User: The target is pyridoxamine 5'-phosphate oxidase from Actinomyces, possibly one domain of it.
Target sequence: MRAVPDSVAAYNSALPSVRDLVAPGTTVLFTTIDSEGPHTRPVLTQPDPAGRADHVGVLTTRTAHKIEQINGDARVTLAGPTPAPHTGWFSCTASAAVEDVPEAMGGPDVVRIDLTLTSGRVWTVYSSAPRDNEVHEIPIV
Starting nanobody, the first baseline, with both chains numbered sequentially: QVQLVESGGALVQPGGSLRLSCAASGFPVRLYIMRWYRQAPGKEREWVAGMDPAEGVTSYEDSVKGRFTISRDDARNTVYLQMNSLKPEDTAVYYCNVLLLGEYWGQGTQVTVSS

Predicted structure:
Amino acid sequence: MRAVPDSVAAYNSALPSVRDLVAPGTTVLFTTIDSEGPHTRPVLTQPDPAGRADHVGVLTTRTAHKIEQINGDARVTLAGPTPAPHTGWFSCTASAAVEDVPEAMGGPDVVRIDLTLTSGRVWTVYSSAPRDNEVHEIPIV
Amino acid sequence: QVQLVESGGALVQPGGSLRLSCAASGFPVRLYIMRWYRQAPGKEREWVAGMDPAEGVTSYEDSVKGRFTISRDDARNTVYLQMNSLKPEDTAVYYCNVLLLGEYWGQGTQVTVSS
């Protein structure tokens, strides 16, 4: 068991789920894979229309490079800073599937990427102590 | 609060050019899908062009490909539509649109292509 300061112990005892970290309306770094390797860009997470707690969406244009990449390899990751009041970073894995959206969502140019969340980790960073790099597996929900 | 204000619409002759601007506030244009739509008299609003924020990938309705270009200026938080080789059928009110957790629209700017 690693020793931590009180502020970091409090943070760790209240660790977020993956769902919390990528809740709809969160800007995250989204990584897709193709034969040239990983490609990362920011995306805004969207609600799951069926309300499934282990799913979030991404809206993108139908011609975006990430669509072709996902069609070739559905393995993706999401990453970013932990939201206030926490100090840290997260990374999670998901399986991606491209879906059509209703016409009311913005016409012919937009598709939804459905993300089924599969795992997640947080790295804690302390403002006053050199105890960063603690890695914790976190629940999906 | 999210706000979109279009400008640059004008009366132009066939073959002419215009550049429309969409000044955005309340969100950074570089992070969201930005689109242009248009609505001709008596017709439904139709999609014209869109831009994937992170990859800079653009898409266009077939009738405007090669003539229209969507672009953005992140420092000014503004999206543009450069319209070249204008035709009478391009006459419409042009609207800027952003996809956040819902759609937001500007008030529109009138483009009229006539001799």
């Amino acid at each position: 068991m690693r020793a931590v300061p009180d502020s970091v112990a409090a943070y760790n005892s209240a660790l977020p789920s993956v769902r919390d970290l990528v809740a709809p309306g969160t800007t995250v770094l989204f990584t897709t894979i193709d034969s040239e390797g990983p490609h990362t860009r920011p995306v805004l997470t969207q609600p799951d229309p069926a309300g499934r707690a282990d799913h979030v969406g991404v809206l993108t244009t139908r011609t975006a490079h990430k669509i072709e990449q996902i069609n070739g390899d559905a393995r993706v990751t999401l990453a970013g800073p932990t939201p206030a009041p926490h100090t840290g970073w997260f990374s999670c894995t998901a399986s991606a599937a491209v879906e059509d959206v209703p016409e009311a969502m913005g016409g012919p140019d937009v598709v939804r990427i459905d993300l089924t969340l599969t795992s997640g980790r947080v790295w804690t960073v302390y403002s006053s102590a050199p105890r960063d790099n603690e890695v914790h597996e976190i629940p999906i929900v | 609060q999210v706000q979109l204000v279009e400008s640059g619409g004008a009366l132009v002759q066939p073959g002419g050019s215009l550049r429309l601007s969409c000044a955005a506030s309340g969100f950074p244009v570089r992070l969201y899908i930005m689109r242009w739509y248009r609505q001709a008299p008596g017709k439904e609003r139709e999609w014209v062009a869109g831009m994937d924020p992170a990859e800079g990938v653009t898409s266009y309705e077939d009738s405007v490909k090669g003539r229209f270009t969507i672009s953005r200026d992140d420092a000014r938080n503004t999206v543009y539509l450069q319209m070249n080789s204008l035709k009478p059928e391009d006459t419409a009110v042009y609207y800027c649109n952003v996809l956040l957790l819902g759609e937001y629209w500007g008030q529109g700017t009138q483009v009229t292509v006539s001799s």
Every structure and binding effect we discuss is a computed prediction; none has been measured. The first edit is Gly102→Ala, in the binder's CDR3. Gly102 has no steady contact with the target. Should this mutant bind worse than the baseline?

Advisor: No, about the same is predicted. Ala102 has no steady target contact either, so the extra methyl group probably has little to act on. Elsewhere, binder Asp52 gains a hydrogen bond to the backbone of target Thr61, and binder Leu101 now reaches target Pro24, but neither shifts the overall prediction. The baseline stays as it was.

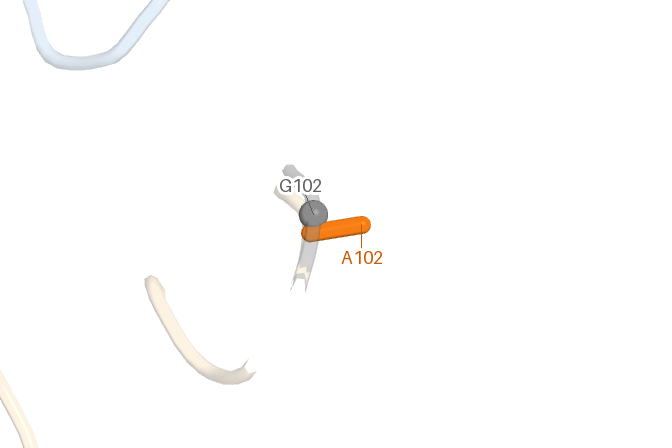
Close-up of Gly102→Ala, with the old side chain in gray and the new one in orange; no target residue is close enough to be drawn. Throughout, dashed lines are the polar contacts of just the one model drawn; the text counts only contacts that most of the models share.

User: Next is Leu31→Val/Leu101→Gln. In the baseline, CDR1 residue Leu31 rests against target Pro42, and CDR3 residue Leu101 lies against target Gly25 and Gln46. Which label fits: beneficial, detrimental or neutral?

Advisor: Detrimental, by prediction. The model gives no trustworthy placement for this mutant, so its new contacts are unknown. Gln101 puts a polar side chain where a greasy one sat, and Val31 is smaller than leucine; either could cost binding, and the pair can't say which does. The baseline is unchanged.

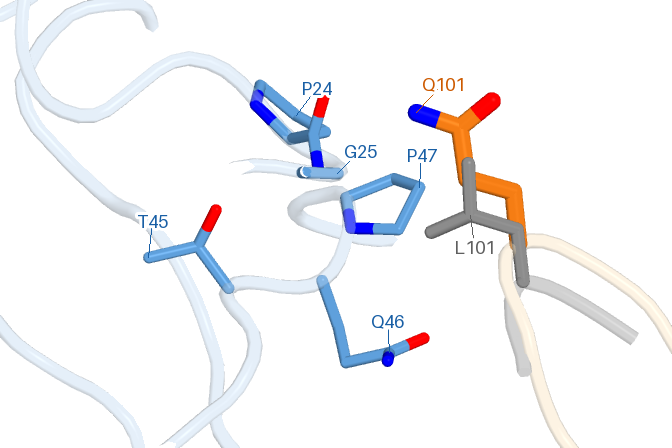
Close-up of Leu101→Gln, with target residues Pro24, Gly25, Thr45, Gln46 and Pro47.

User: Now Ala54→Asn/Leu101→Arg. CDR2 residue Ala54 sits against target Arg41, while Leu101 has the contacts you just heard. Does this make the binder stickier?

Advisor: No, much less sticky, according to the predictions. Again the mutant's pose can't be relied on. Arg101 brings a positive charge to a spot where a hydrophobic side chain had been resting, which may be the larger problem, but Asn54 changes at the same time and could share the blame. Neither edit is kept.

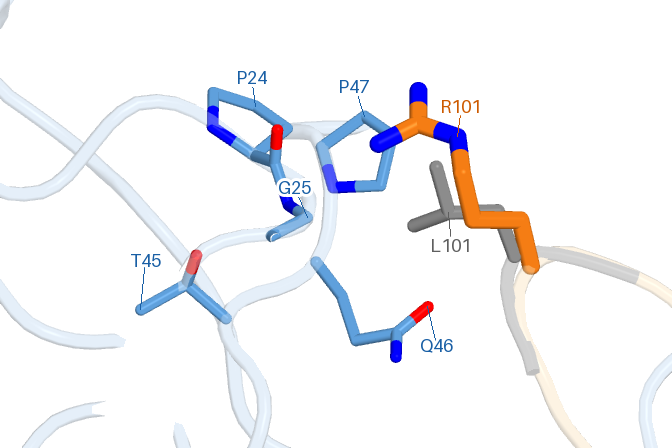
Close-up of Leu101→Arg, with target residues Pro24, Gly25, Thr45, Gln46 and Pro47.

User: Take Gly50→Ala/Ala54→Val, both in CDR2. Gly50 makes only marginal contact with target Asp109, and Ala54 rests on target Arg41. Is the mutant a weaker or stronger partner?

Advisor: Weaker, the model suggests. It offers no dependable view of the new contacts. Both edits add bulk, and Val54 may be too large for the space beside Arg41, but Ala50 could equally be responsible. The baseline holds.

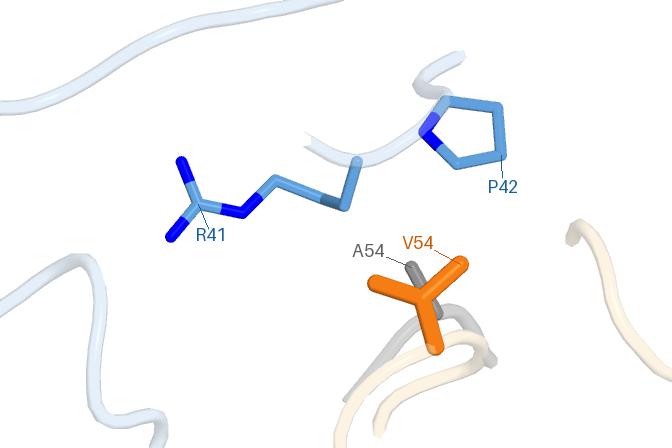
Close-up of Ala54→Val, with target residues Arg41 and Pro42.

User: Then Asp52→Gln/Thr58→His, also in CDR2. Asp52 hydrogen-bonds to target Thr60, lies against Thr61 and forms a salt bridge with Lys66. Thr58 only grazes target Thr63. Is the effect on affinity positive, negative or null?

Advisor: Negative, and the predicted loss is large. The interface of this mutant isn't resolved with confidence. Glutamine is polar but uncharged, so it can't replace aspartate's salt bridge with Lys66, a likely part of the loss. His58 can't be ruled out as a contributor. We stay with the baseline.

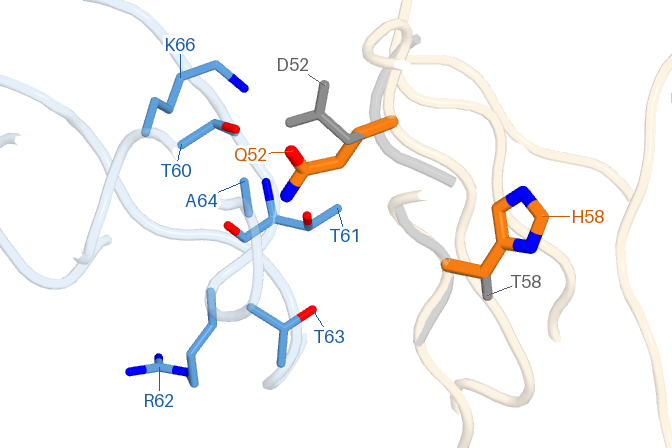
Close-up of Asp52→Gln/Thr58→His, with the mutant laid onto the baseline's pose and target residues Thr60, Thr61, Arg62, Thr63, Ala64 and Lys66.

User: Back in CDR3, consider Leu101→Ile/Glu103→Tyr. Leu101 rests on target Gly25 and Gln46, and Glu103 has slight contact with target Ala104 and Met105. Should I expect worse binding than the baseline?

Advisor: Yes, worse is the prediction. No reliable new contacts are available to explain it. Isoleucine is as hydrophobic as leucine but shaped differently, while tyrosine is much bulkier than glutamate, so either position might be at fault. Both edits are dropped.

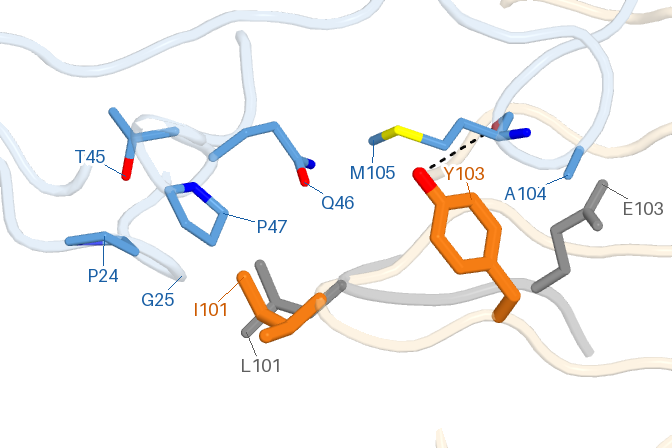
Close-up of Leu101→Ile/Glu103→Tyr, with target residues Pro24, Gly25, Thr45, Gln46, Pro47, Ala104 and Met105.

User: A single edit now: Ile33→Met in CDR1. Ile33 lies against Leu59 and Thr60, on a strand of the target. Beneficial, detrimental or neutral?

Advisor: Neutral, as predicted. Met33 lets go of Leu59 but keeps Thr60 and adds Thr61 and Val110. One long hydrophobic side chain has replaced another, which probably explains why so little changes. The baseline keeps Ile33.

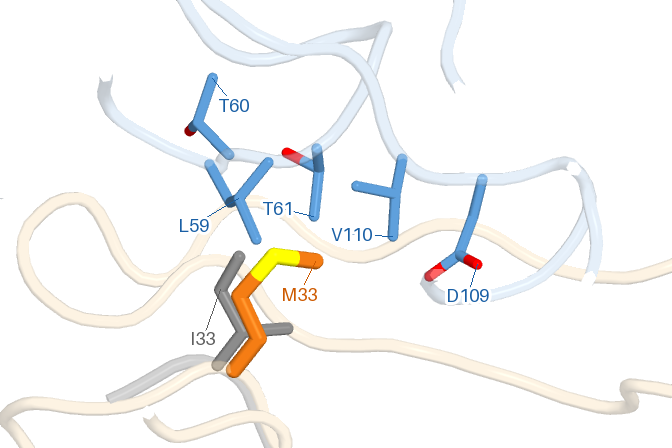
Close-up of Ile33→Met, with target residues Leu59, Thr60, Thr61, Asp109 and Val110.

User: What about Met51→Arg/Asp52→Gln? Met51 has a glancing contact with target Thr61, and Asp52 has the Thr60, Thr61 and Lys66 contacts described earlier. Does this mutant stick better to the target?

Advisor: No, it is predicted to be far less sticky. Its pose is too uncertain to read contacts from. The salt bridge to Lys66 is again impossible with glutamine at position 52, which may account for much of the drop. Arg51 adds a positive charge to the same region, so the pair leaves its share open. The baseline remains.

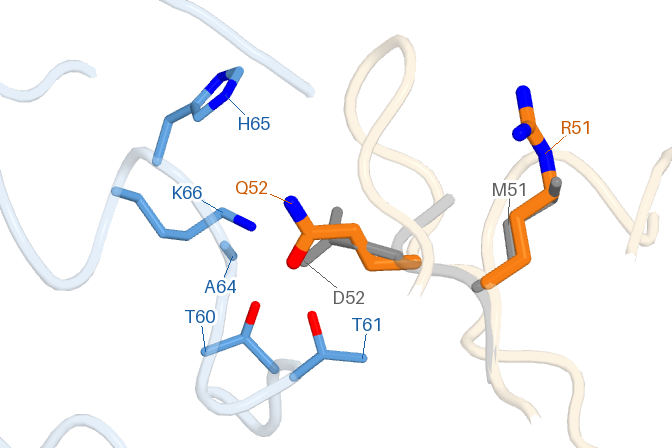
Close-up of Met51→Arg/Asp52→Gln, with the mutant laid onto the baseline's pose and target residues Thr60, Thr61, Ala64, His65 and Lys66.

User: Position 33 again, this time Ile33→Val alone. The isoleucine touches target Leu59 and Thr60. Weaker or stronger?

Advisor: Weaker, it is predicted, and here only one edit can be responsible. The new contacts aren't modelled confidently. Valine is still hydrophobic but smaller than isoleucine or methionine, so it probably covers less of the target's surface. Ile33 stays in the baseline.

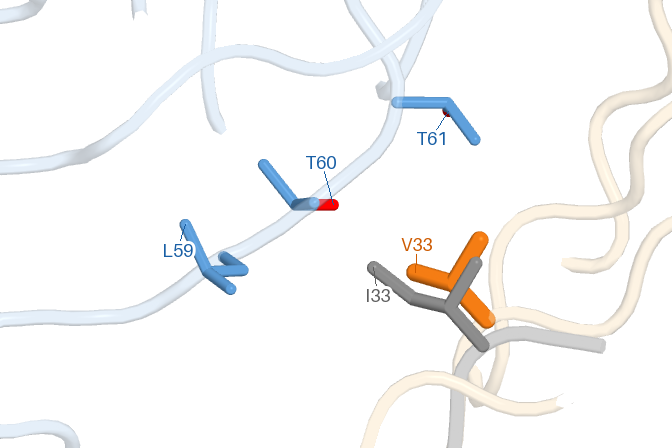
Close-up of Ile33→Val, with target residues Leu59, Thr60 and Thr61.

User: Next, Tyr32→Val/Arg35→Asn in CDR1. Tyr32 lies on target Leu44. The Arg35 side chain hydrogen-bonds to the backbone of target Gly106 and forms a salt bridge with Asp109. Is the effect positive, negative or null?

Advisor: Negative, by prediction. The model can't place the altered interface with confidence. Asn35 has no charge with which to hold Asp109, and Val32 gives up an aromatic ring beside Leu44. Both changes could plausibly hurt, and nothing here separates them. The baseline carries on unchanged.

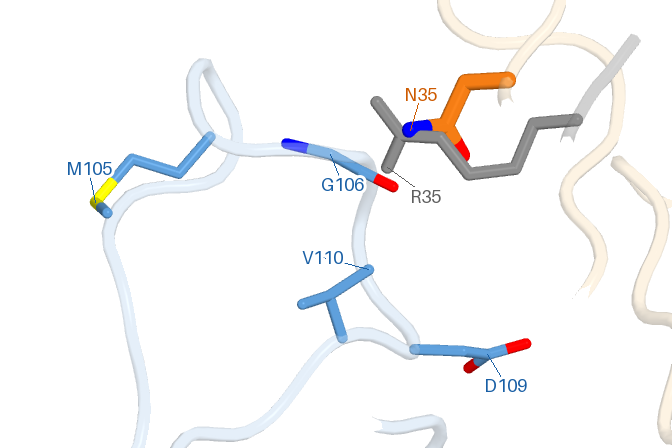
Close-up of Arg35→Asn, with target residues Met105, Gly106, Asp109 and Val110.

User: In CDR3, Leu100→Arg/Glu103→Gly. Leu100 hydrogen-bonds to target Gln46 through its own backbone, and Glu103 has only slight contact with Ala104 and Met105. Is this mutant likely to bind worse than the baseline?

Advisor: Yes, worse is predicted. There is no reliable pose, and the old contacts don't explain the result: Leu100's bond came from its backbone, which an arginine also has, and Glu103 contributed little direct contact. The cause stays open, and neither edit is carried forward.

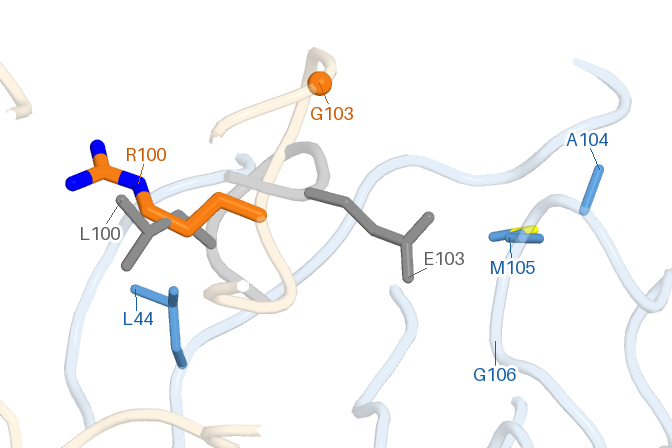
Close-up of Leu100→Arg/Glu103→Gly, with target residues Leu44, Ala104, Met105 and Gly106.

User: Now two tyrosines side by side, Met51→Tyr/Asp52→Tyr. Met51 brushes target Thr61; Asp52 bonds to Thr60, rests on Thr61 and pairs with Lys66. Which label?

Advisor: Detrimental, and strongly so in the predictions. The new contacts can't be trusted. Tyr52 is bulky and lacks aspartate's negative charge, so losing the partner for Lys66 is a reasonable suspect, though Tyr51 comes with it. The baseline still has Met51 and Asp52.

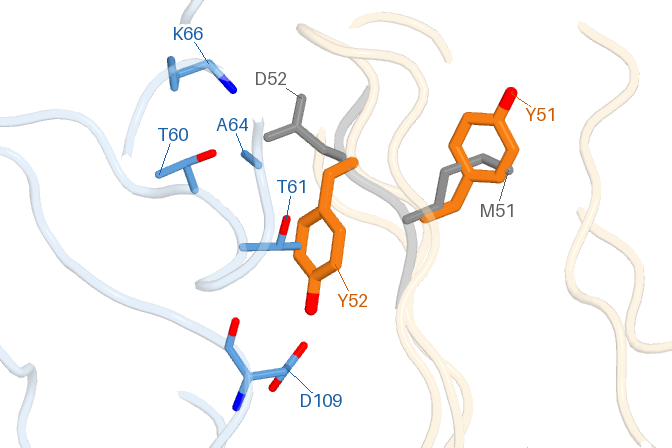
Close-up of Met51→Tyr/Asp52→Tyr, with the mutant laid onto the baseline's pose and target residues Thr60, Thr61, Ala64, Lys66 and Asp109.

User: Consider Arg35→Thr/Glu103→Leu. Arg35 holds the Gly106 backbone and Asp109, and Glu103 lightly touches Ala104 and Met105. Stickier or not?

Advisor: Not stickier; the model expects a far less sticky binder. It can't settle the mutant's contacts. Threonine is short and uncharged, so the salt bridge to Asp109 can't form, which probably matters. Leu103 might add to the loss or soften it. The baseline is kept.

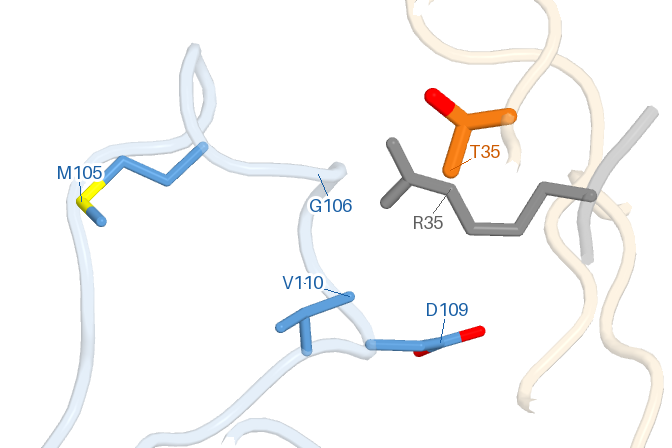
Close-up of Arg35→Thr, with target residues Met105, Gly106, Asp109 and Val110.

User: And Arg35→Leu/Leu101→Gln? Here Arg35 gives up the same two partners, and Leu101 leaves Gly25 and Gln46. Weaker or stronger partner?

Advisor: Much weaker, on prediction. Once more the pose is unreliable. Leu35 cannot pair with the acidic Asp109, and Gln101 swaps a hydrophobic side chain for a polar one. Both could contribute, in proportions this mutant can't reveal. The baseline is still the starting design.

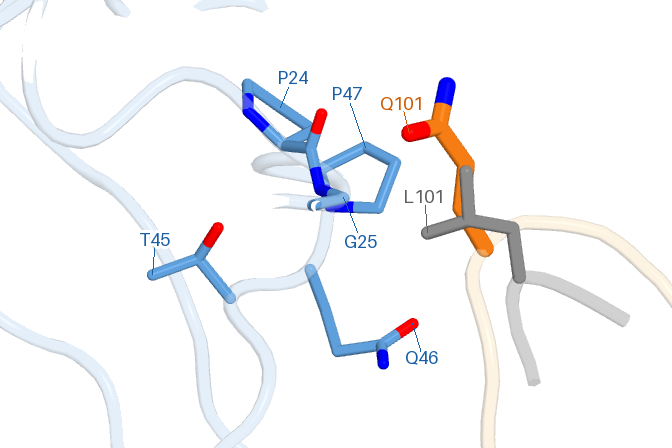
Close-up of Leu101→Gln, with target residues Pro24, Gly25, Thr45, Gln46 and Pro47.

User: Let me return to positions 100 and 103 with Leu100→Arg/Glu103→Ile. The baseline has Leu100's backbone bond to Gln46 and Glu103's faint contact with Ala104 and Met105. Positive, negative or null?

Advisor: Positive, with a large predicted gain. Arg100 keeps the backbone bond to Gln46, and Ile103 touches Ala104, Met105 and now Gly106, all lightly. Binder Ile33 loses Leu59, and Val57 loses Ala64 and His65, so the contacts don't account for the size of the gain. One comparison helps: with Arg100 present, isoleucine at 103 is predicted to do far better than glycine, perhaps because a hydrophobic side chain suits Ala104 and Met105. Both edits enter the baseline.

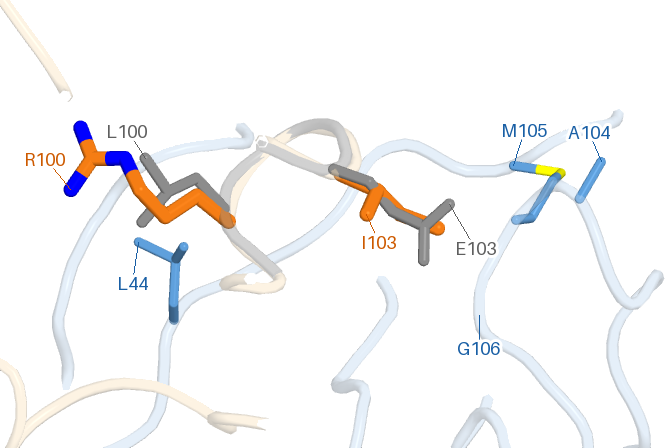
Close-up of Leu100→Arg/Glu103→Ile, with target residues Leu44, Ala104, Met105 and Gly106.

User: On that new baseline, Pro53→Asp in CDR2. Pro53 has no steady contact with the target. Would this mutant bind worse?

Advisor: No, it should bind better, the model predicts. Asp53 forms a salt bridge with target Lys66, opposite charges that likely explain the gain. Nearby, binder Ala54 also reaches Pro42, and Val57 regains His65. As a lone edit, Pro53→Asp gets the credit, and it joins the baseline.

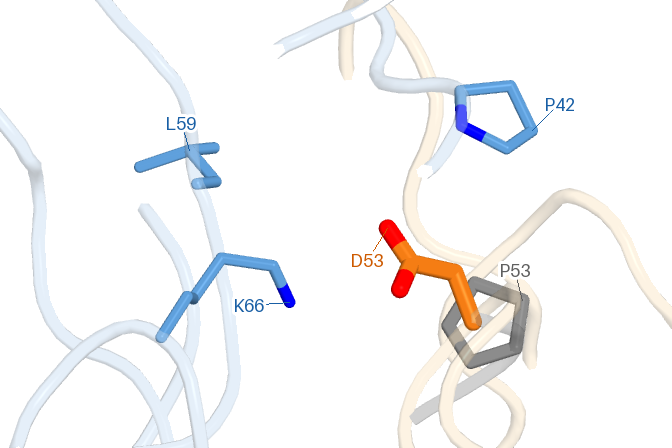
Close-up of Pro53→Asp, with target residues Pro42, Leu59 and Lys66.

User: Next, Gly50→Ser/Leu99→Ile. Gly50 now has no steady target contact, and CDR3 residue Leu99 lies against target Leu59 and Val110. Beneficial, detrimental or neutral?

Advisor: Beneficial, by prediction. Ser50 hydrogen-bonds to target Asp109 and rests against it, while Ile99 keeps Val110 but loses Leu59. Binder Val57 also regains Ala64. The new polar contact at Ser50 is the likelier source of the gain, though the pair doesn't prove it. Both edits are carried forward.

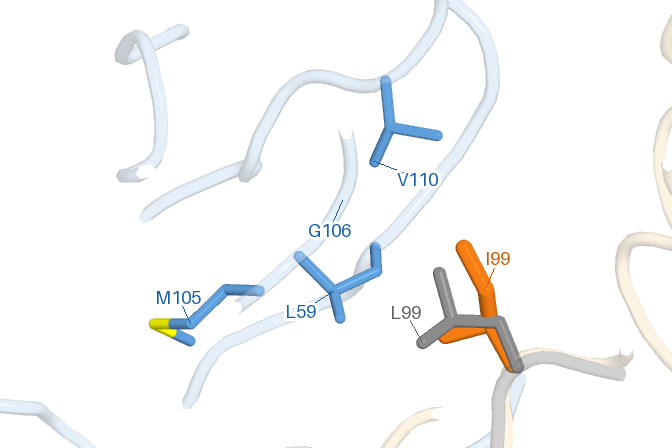
Close-up of Leu99→Ile, with target residues Leu59, Met105, Gly106 and Val110.

User: Last, Glu55→Trp/Thr58→Gln. Glu55 forms salt bridges with target Arg41 and Lys66, and its side chain hydrogen-bonds to the backbone of His65 and Lys66 and lies against both. Thr58 just grazes Thr63. Does the binder get stickier?

Advisor: No, far less sticky is the prediction. Trp55 keeps only a contact with His65, and Gln58 still just grazes Thr63. Binder Asp52 also loses its hydrogen bonds to Thr60 and the Thr61 backbone and its salt bridge to Lys66, while Ile33 gains Thr61. Tryptophan has no negative charge to offer Arg41 or Lys66, which probably drives much of the loss. Both edits are rejected.

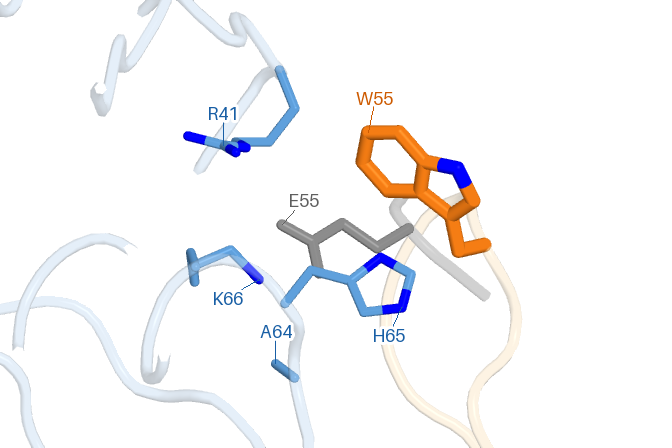
Close-up of Glu55→Trp, with target residues Arg41, Ala64, His65 and Lys66.

User: So which design ends up best, and what does it carry?

Advisor: The baseline from before that last mutant, with Gly50→Ser, Pro53→Asp, Leu99→Ile, Leu100→Arg and Glu103→Ile. It is predicted to bind far better than the starting nanobody.
Final sequence: QVQLVESGGALVQPGGSLRLSCAASGFPVRLYIMRWYRQAPGKEREWVASMDDAEGVTSYEDSVKGRFTISRDDARNTVYLQMNSLKPEDTAVYYCNVIRLGIYWGQGTQVTVSS

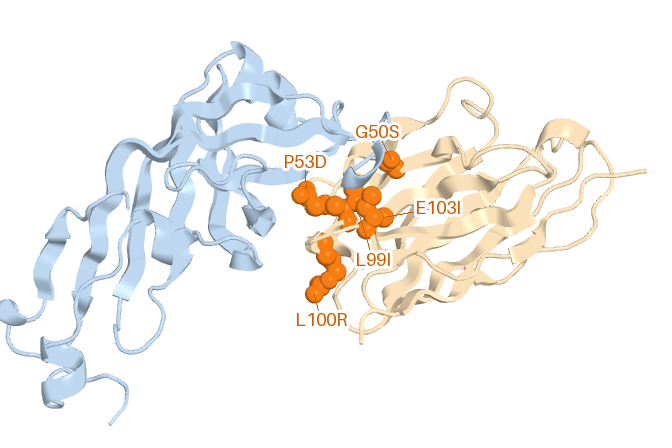
The whole final complex, with the target in pale blue, the binder in pale orange and the side chains that differ from the start as orange spheres.

User: What does this target want from a binder, then?

Advisor: Above all, the predictions favor matched charges. Target Arg41 and Lys66 call for acidic side chains in CDR2: Asp52, Asp53 and Glu55. Only Asp53 was tested alone; every mutant that neutralizes 52 or 55 fares far worse, but always with a second edit alongside. On the other side, target Asp109 favors a basic Arg35, and uncharged replacements there all lose, again in pairs. Ser50 appears to help at Asp109 too, whereas alanine at 50 came with a loss shared with Val54.

Between these charges, the target favors hydrophobic side chains. Position 33 needs length: isoleucine and methionine are predicted to be equivalent, valine worse. Leucine looks best at 101, since glutamine, arginine and isoleucine all appear in losing pairs. Position 54 seems to prefer small alanine, and Ile99 is acceptable against Val110. Leu31 and Tyr32 touch Pro42 and Leu44, but their own worth was never isolated. Framework Trp47, which contacts Pro108 and Asp109, was never varied.

Arg100 with Ile103 is favored as a pair, while Arg100 with Gly103 is not, so position 103 matters more than its light contacts suggest. What to avoid, on these predictions, is removing charge at 35, 52 or 55, shortening residue 33, or putting polar or charged groups at 101.